# Fitting a helical minibinder to a plant protease inhibitor

How can a small helical protein cover a surface that is greasy in one place and charged right beside it? This site, on a protease inhibitor from a flowering plant (Mesangiospermae), mixes nonpolar side chains with exposed backbone, arginines and acidic residues. Polar groups that a binder shields from water generally need new partners in return.

Target sequence: MSSECHGKNAWPELVGTNGEYAASVIEKENTSVDAVVILDGIPVTADFRCDRVRVRVDRNGIVVKVPTIG

Starting binder, 82 residues: SNQKQQYINALKVIRDMNFDKDIIKRMAKILRSYAEKFMDSKRDRLIVVSALNTLIEKVDKAKSQKEIKKALQDAIDYLEKQ

The predicted pose of the binder on its target:
Amino acid sequence: MSSECHGKNAWPELVGTNGEYAASVIEKENTSVDAVVILDGIPVTADFRCDRVRVRVDRNGIVVKVPTIG
Amino acid sequence: SNQKQQYINALKVIRDMNFDKDIIKRMAKILRSYAEKFMDSKRDRLIVVSALNTLIEKVDKAKSQKEIKKALQDAIDYLEKQ
């Protein structure tokens, strides 16, 4: 599953923080991922990628789900 | 807002052309960068950036021009309803 994904793979400590800030922290802590901010509730693709972290935010831009590689 | 409408209009132009998916992904990333840098409303910026991020995912997985145009239309529809 994650045998080819390198580095830190989850950021539970970022729940409740600003999404833009969280995305920057994620990319700094794992330089192999692109962190993308998405409003929670928008349908996304069902695939898995080791180079992507979706940062799910509410309408105030606050992280509402633990960001993870996928 | 007028800024959000400019992004909607750009997506409509892109939808109506027959660009390949790599060009559309590149254009969507450029639009995202402009929205992040230049949109004044935090709310509208979040809406536009989210729509563009989901568009990029859908276009990357698209297997036909029909699926590409649907992904573009879905982004347009989402933005017009917000």
């Amino acid at each position: 599953m994650s045998s080819e994904c390198h580095g830190k793979n989850a950021w539970p400590e970022l729940v409740g923080t600003n999404g833009e800030y969280a995305a920057s922290v994620i990319e700094k802590e794992n330089t192999s991922v692109d962190a993308v901010v998405i409003l929670d509730g928008i349908p996304v693709t069902a695939d898995f990628r080791c180079d992507r972290v979706r940062v799910r935010v509410d309408r105030n831009g606050i992280v509402v789900k633990v960001p993870t590689i996928g | 807002s007028n800024q959000k409408q400019q992004y909607i209009n750009a997506l409509k132009v892109i939808r109506d052309m027959n660009f390949d998916k790599d060009i559309i992904k590149r254009m969507a990333k450029i639009l995202r960068s402009y929205a992040e840098k230049f949109m004044d409303s935090k709310r509208d910026r979040l809406i536009v950036v989210s729509a563009l991020n989901t568009l990029i995912e859908k276009v990357d997985k698209a297997k036909s021009q029909k699926e590409i145009k649907k992904a573009l239309q879905d982004a347009i529809d989402y933005l017009e309803k917000q």

All structures and effects on binding described here are computed, and none has been tested in the laboratory. Each step makes one replacement in the parent sequence, the best binder so far, and is compared with it.

## The flanks of the interface

Step 1. What does K58L do in the binder's third helix?

Result: The variant ranks lower. The lysine only grazes target T45, and with leucine the binder cannot be placed reliably on the target. So light a contact does not explain the loss.

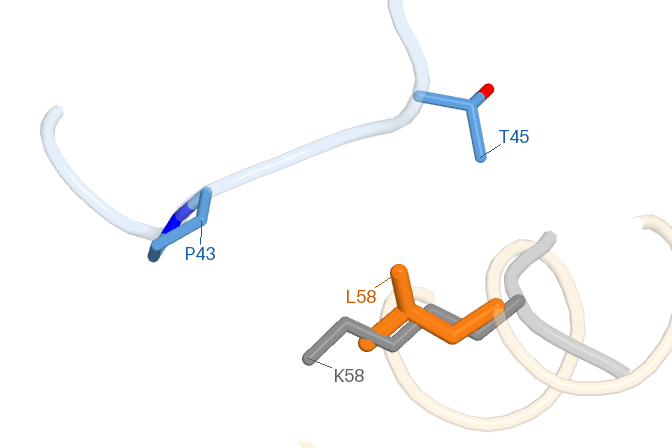
K58L beside target P43 and T45, with the old side chain in gray, the new one in orange and target residues in blue. In every panel, a dashed line is a polar contact in that particular model; the text goes by what most predictions agree on, which may be fewer bonds.

Step 2. How does R32L fare in helix 2?

Result: It underperforms in silico. The arginine just brushes target V36, while the leucine variant's position is uncertain, leaving the cause unclear.

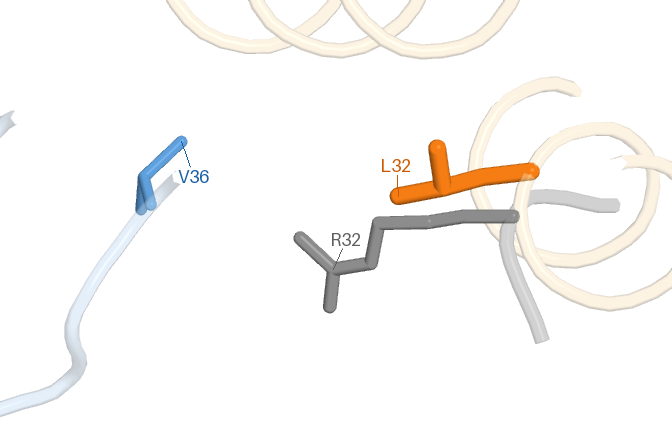
R32L beside target V36.

## Helix 3 and its surroundings

Step 3. What follows from S50E, midway along helix 3?

Result: The modelled interaction gets much weaker. The serine nestles against target I38 and L39 and hydrogen-bonds to the L39 backbone. Glutamate yields no dependable complex, probably because a long, charged side chain fits poorly against this strand.

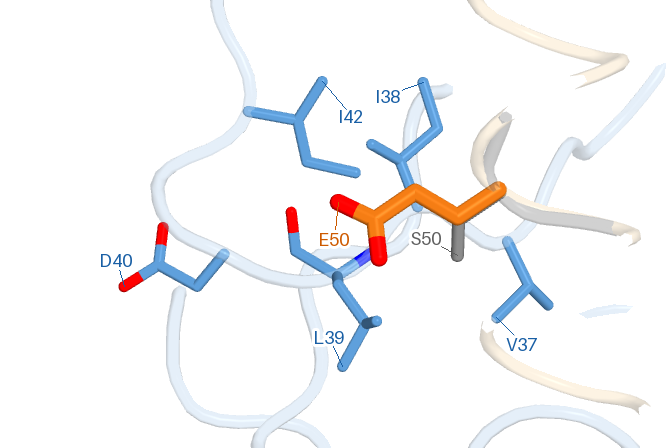
S50E overlaid on the parent structure, with target V37, I38, L39, D40 and I42.

Step 4. Back in helix 2, what about R32K?

Result: This ranks far lower. Lysine keeps the positive charge, yet no clear binding arrangement emerges. Both replacements here trail arginine, which neither charge alone nor its faint contact with target V36 explains.

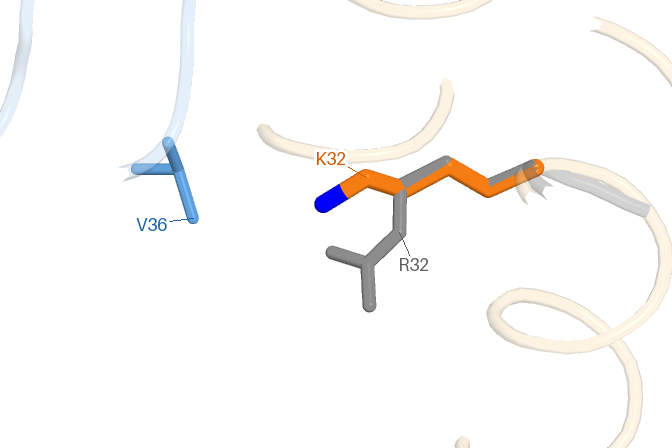
R32K overlaid on the parent structure, near target V36.

Step 5. How does D60Q affect the far end of helix 3?

Result: It is predicted to be very damaging. The aspartate forms a salt bridge with target R49. Neutral glutamine cannot supply that charge pairing, which may be why the model no longer settles on a placement.

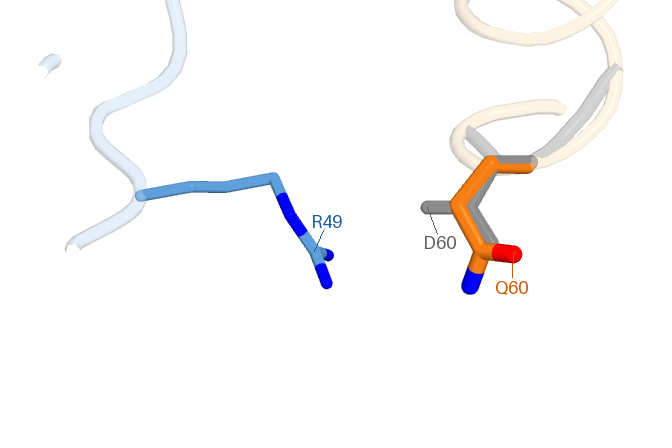
D60Q overlaid on the parent structure, next to target R49.

Step 6. What happens when E57R reverses a charge on helix 3?

Result: The variant underperforms badly in silico. The glutamate forms salt bridges with target R52 and R54, rests against T45, and hydrogen-bonds to that threonine's side chain and backbone. Arginine gives no trustworthy complex, plausibly because it brings positive charge into an already positive patch.

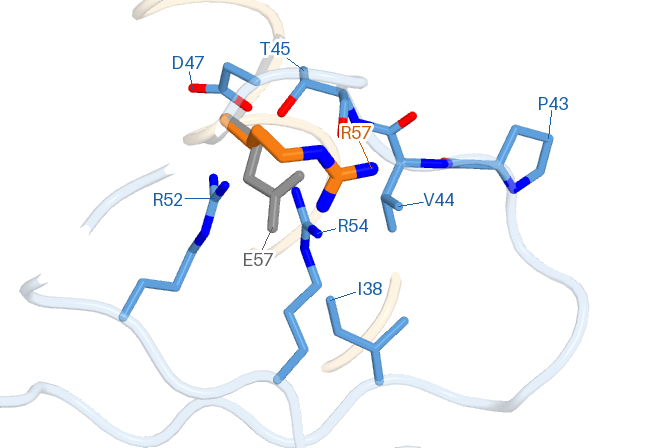
E57R overlaid on the parent structure, among target residues including T45, D47, R52 and R54.

Step 7. And L46R, early in the same helix?

Result: It ranks far below the parent sequence. The leucine lies against target L39, V57 and R59, whereas the arginine variant has no well-defined fit. This spot appears to favor a compact hydrocarbon over another positive charge near target R59.

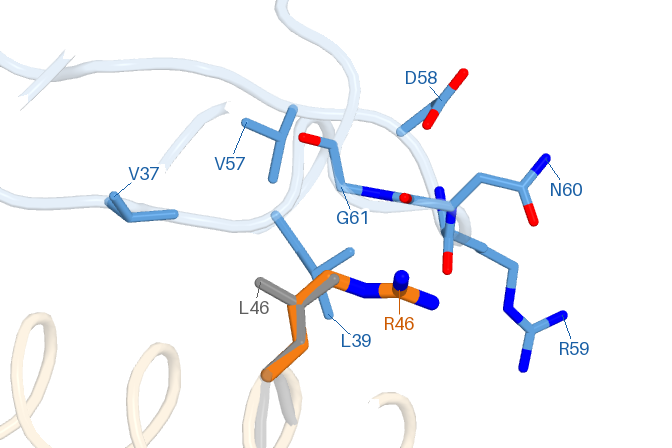
L46R overlaid on the parent structure, among target residues including L39, V57 and R59.

Step 8. What does I47V do next door?

Result: The modelled interaction weakens sharply. The isoleucine makes only glancing contact with target L39, yet removing one carbon leaves the binder's placement unresolved. The contacts do not account for so large an effect, and the starting binder is still the parent sequence.

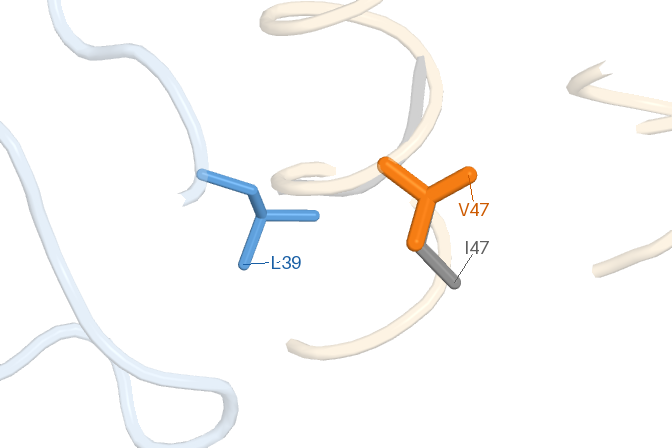
I47V overlaid on the parent structure, near target L39.

## The target loop around I42 and T45

Step 9. How does Y78F fare in the binder's fourth helix?

Result: It ranks higher and enters the parent sequence. Both rings sit against target I42, so the contact is retained. Shedding the hydroxyl may simply make the ring a better match for its nonpolar neighbor.

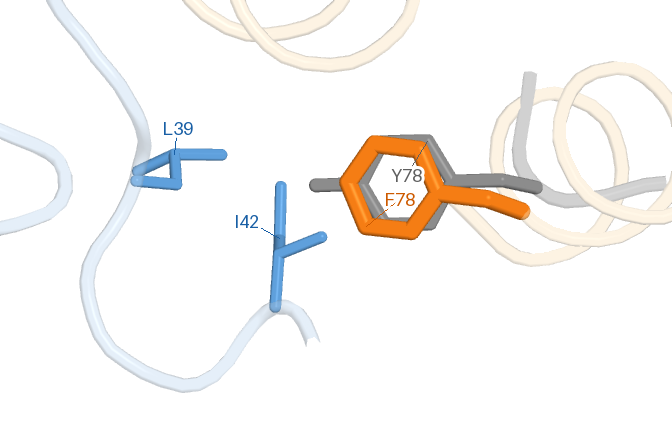
Y78F beside target L39 and I42.

Step 10. What does E57Q do on helix 3 of this updated binder?

Result: It is predicted to be severely damaging. Glutamate hydrogen-bonds to target T45 and pairs with R52 and R54, while glutamine produces no reliable complex. Since glutamine has a similar shape and can still form hydrogen bonds, the missing negative charge is the likely cause.

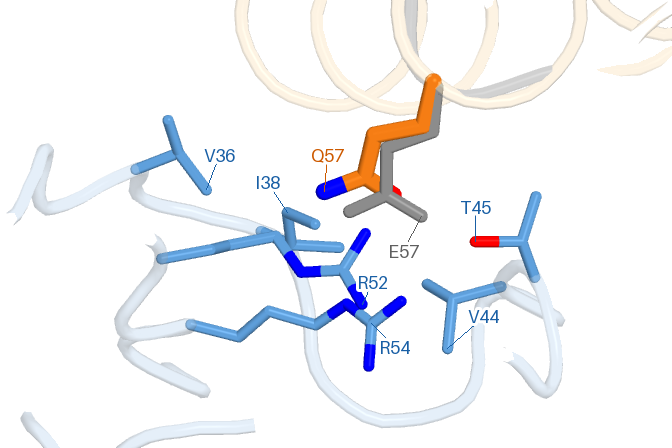
E57Q overlaid on the parent structure, among target residues including T45, R52 and R54.

## The rim at target E20 and R59

Step 11. What comes of E36N in helix 2?

Result: It outperforms the parent sequence in silico and is carried forward. The glutamate has no consistent target partner, and asparagine only skims target E20. Removing a negative charge near that acid could ease repulsion, though the contact is too faint to establish this.

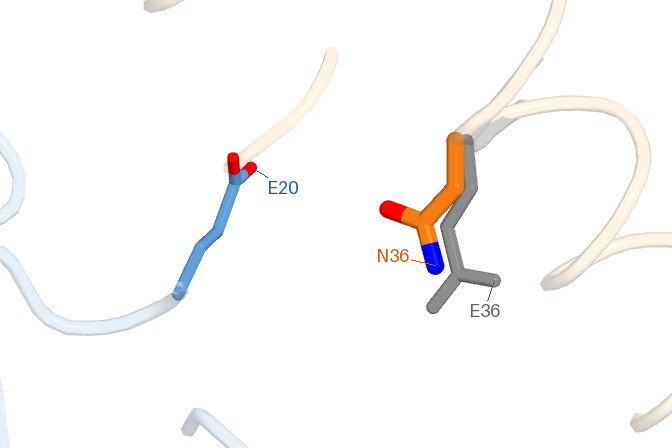
E36N beside target E20.

Step 12. How does R43Y affect the start of helix 3?

Result: The modelled interaction gets stronger, and the replacement is kept. The binder's arginine holds a positive charge close to target R59. Tyrosine instead leans against R59 and hydrogen-bonds to it, apparently trading repulsion for attraction. Elsewhere, binder L46 loses its packing with target L39, and binder K61 with target T45.

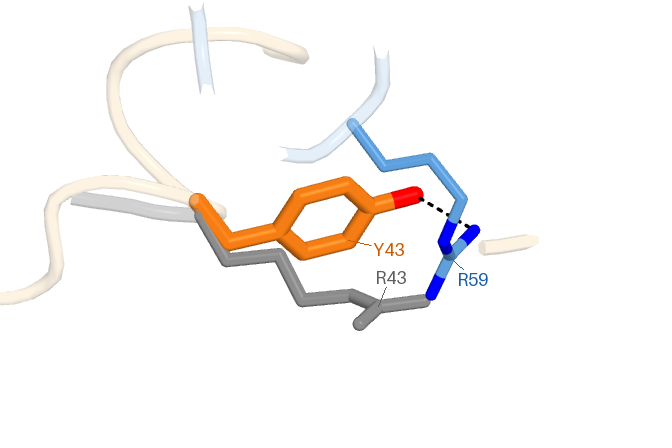
R43Y beside target R59.

Step 13. What if Y43D puts an acid in that position?

Result: The variant ranks much lower, so tyrosine stays. Despite its opposite charge, aspartate hardly reaches target R59, losing the ring's packing and the hydrogen bond, although binder K61 regains contact with target T45. Reach and contact surface seem to matter more here than a complementary charge.

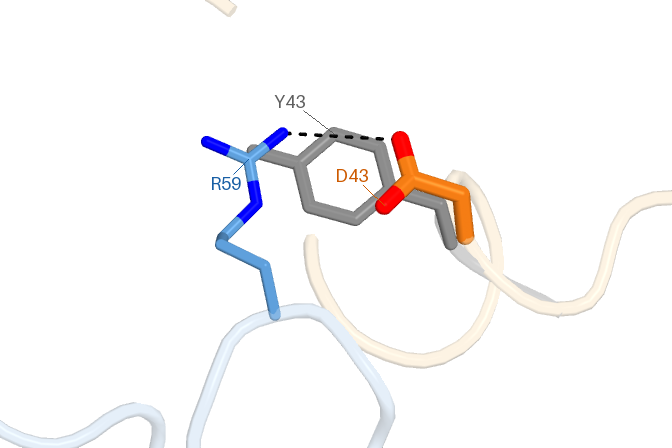
Y43D beside target R59.

## Helix 3 along the target's loop and strand

Step 14. How does E57Q behave now that the binder carries N36 and Y43?

Result: It again underperforms heavily in silico. Glutamate still engages target T45, R52 and R54, and the glutamine variant has no convincing placement. The gains elsewhere do not appear to make this charge dispensable.

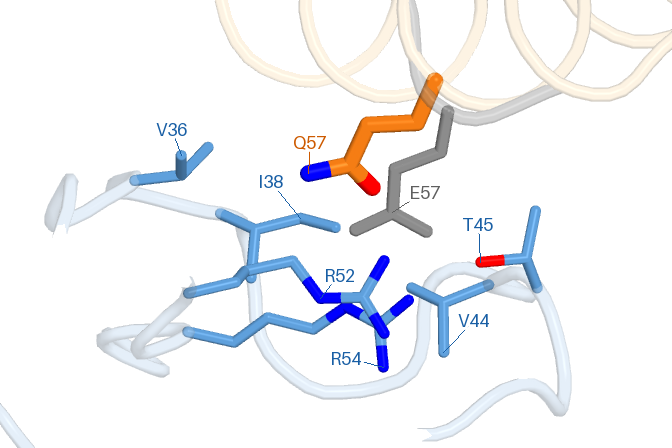
E57Q among target residues including T45, R52 and R54.

Step 15. What does K61L do, one helical turn further on?

Result: It is predicted to be advantageous and joins the parent sequence. Lysine rests against target D47 alone, while leucine covers both T45 and D47, suggesting a snugger fit to the loop. Binder T54 also picks up packing with target I38, while binder S50 stops packing against L39 but keeps its backbone hydrogen bond.

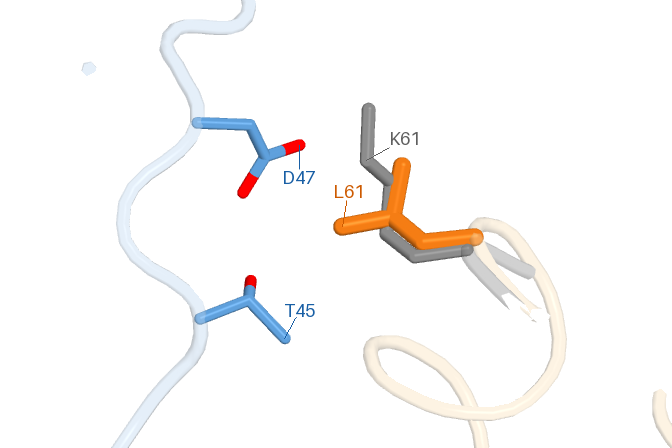
K61L beside target T45 and D47.

Step 16. What is the effect of S50D in the middle of helix 3?

Result: The modelled interaction becomes far weaker, and serine is retained. Serine touches target I38 and hydrogen-bonds to the L39 backbone, whereas aspartate leaves the complex poorly defined. Both acids fare badly here, suggesting that a carboxylate is unwelcome even on a shorter side chain.

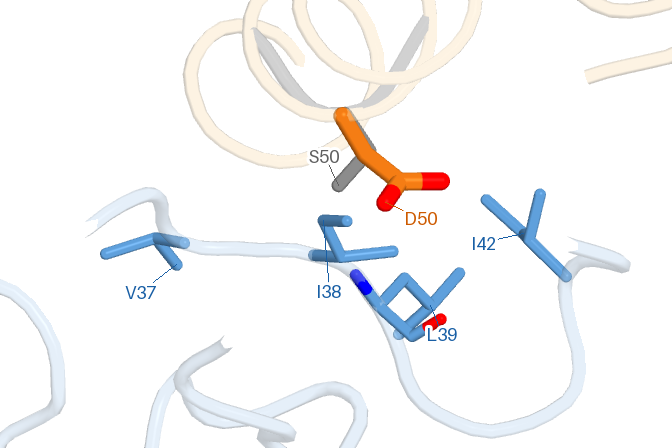
S50D overlaid on the parent structure, with target V37, I38, L39 and I42.

## The whole interface

The best design combines E36N/R43Y/K61L/Y78F. It ranks far higher than the starting binder, and its interface is predicted with confidence.

Final sequence: SNQKQQYINALKVIRDMNFDKDIIKRMAKILRSYANKFMDSKYDRLIVVSALNTLIEKVDLAKSQKEIKKALQDAIDFLEKQ

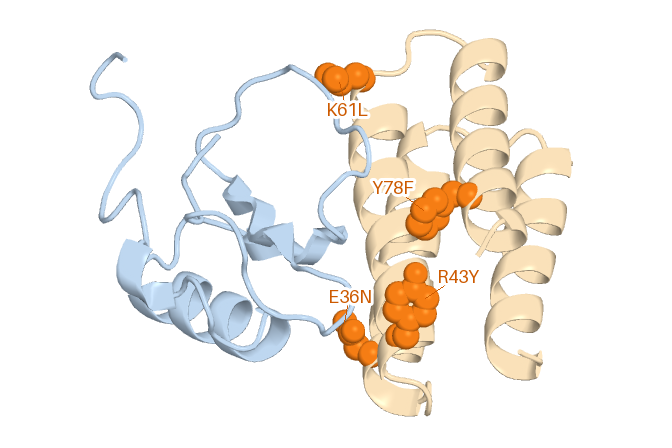
The final complex, with the target in pale blue, the binder in pale orange and the E36N/R43Y/K61L/Y78F side chains as orange spheres.

The predictions favor an interface carried mainly by helix 3. Binder E57 and D60 supply negative charge, the first for target R52 and R54 and the second for R49. A small, neutral hydrogen-bonding residue suits position 50, against the target's L39 backbone. Binder N53 bonds to the target's V37 backbone and binder R45 pairs with target E20, though neither is varied here.

Around these polar contacts, the models prefer uncharged packing surfaces on the binder: leucine at 46 and 61, phenylalanine at 78 against target I42, and tyrosine at 43 against target R59. Neutral asparagine is favored over glutamate at binder position 36.

The changes to avoid in the binder, according to these predictions, are neutralizing 57 or 60, putting arginine at 43, 46 or 57, and placing an acid at 43 or 50. Binder R32, I47 and K58 also deserve caution: they scarcely meet the target, yet every replacement tried at them ranks lower.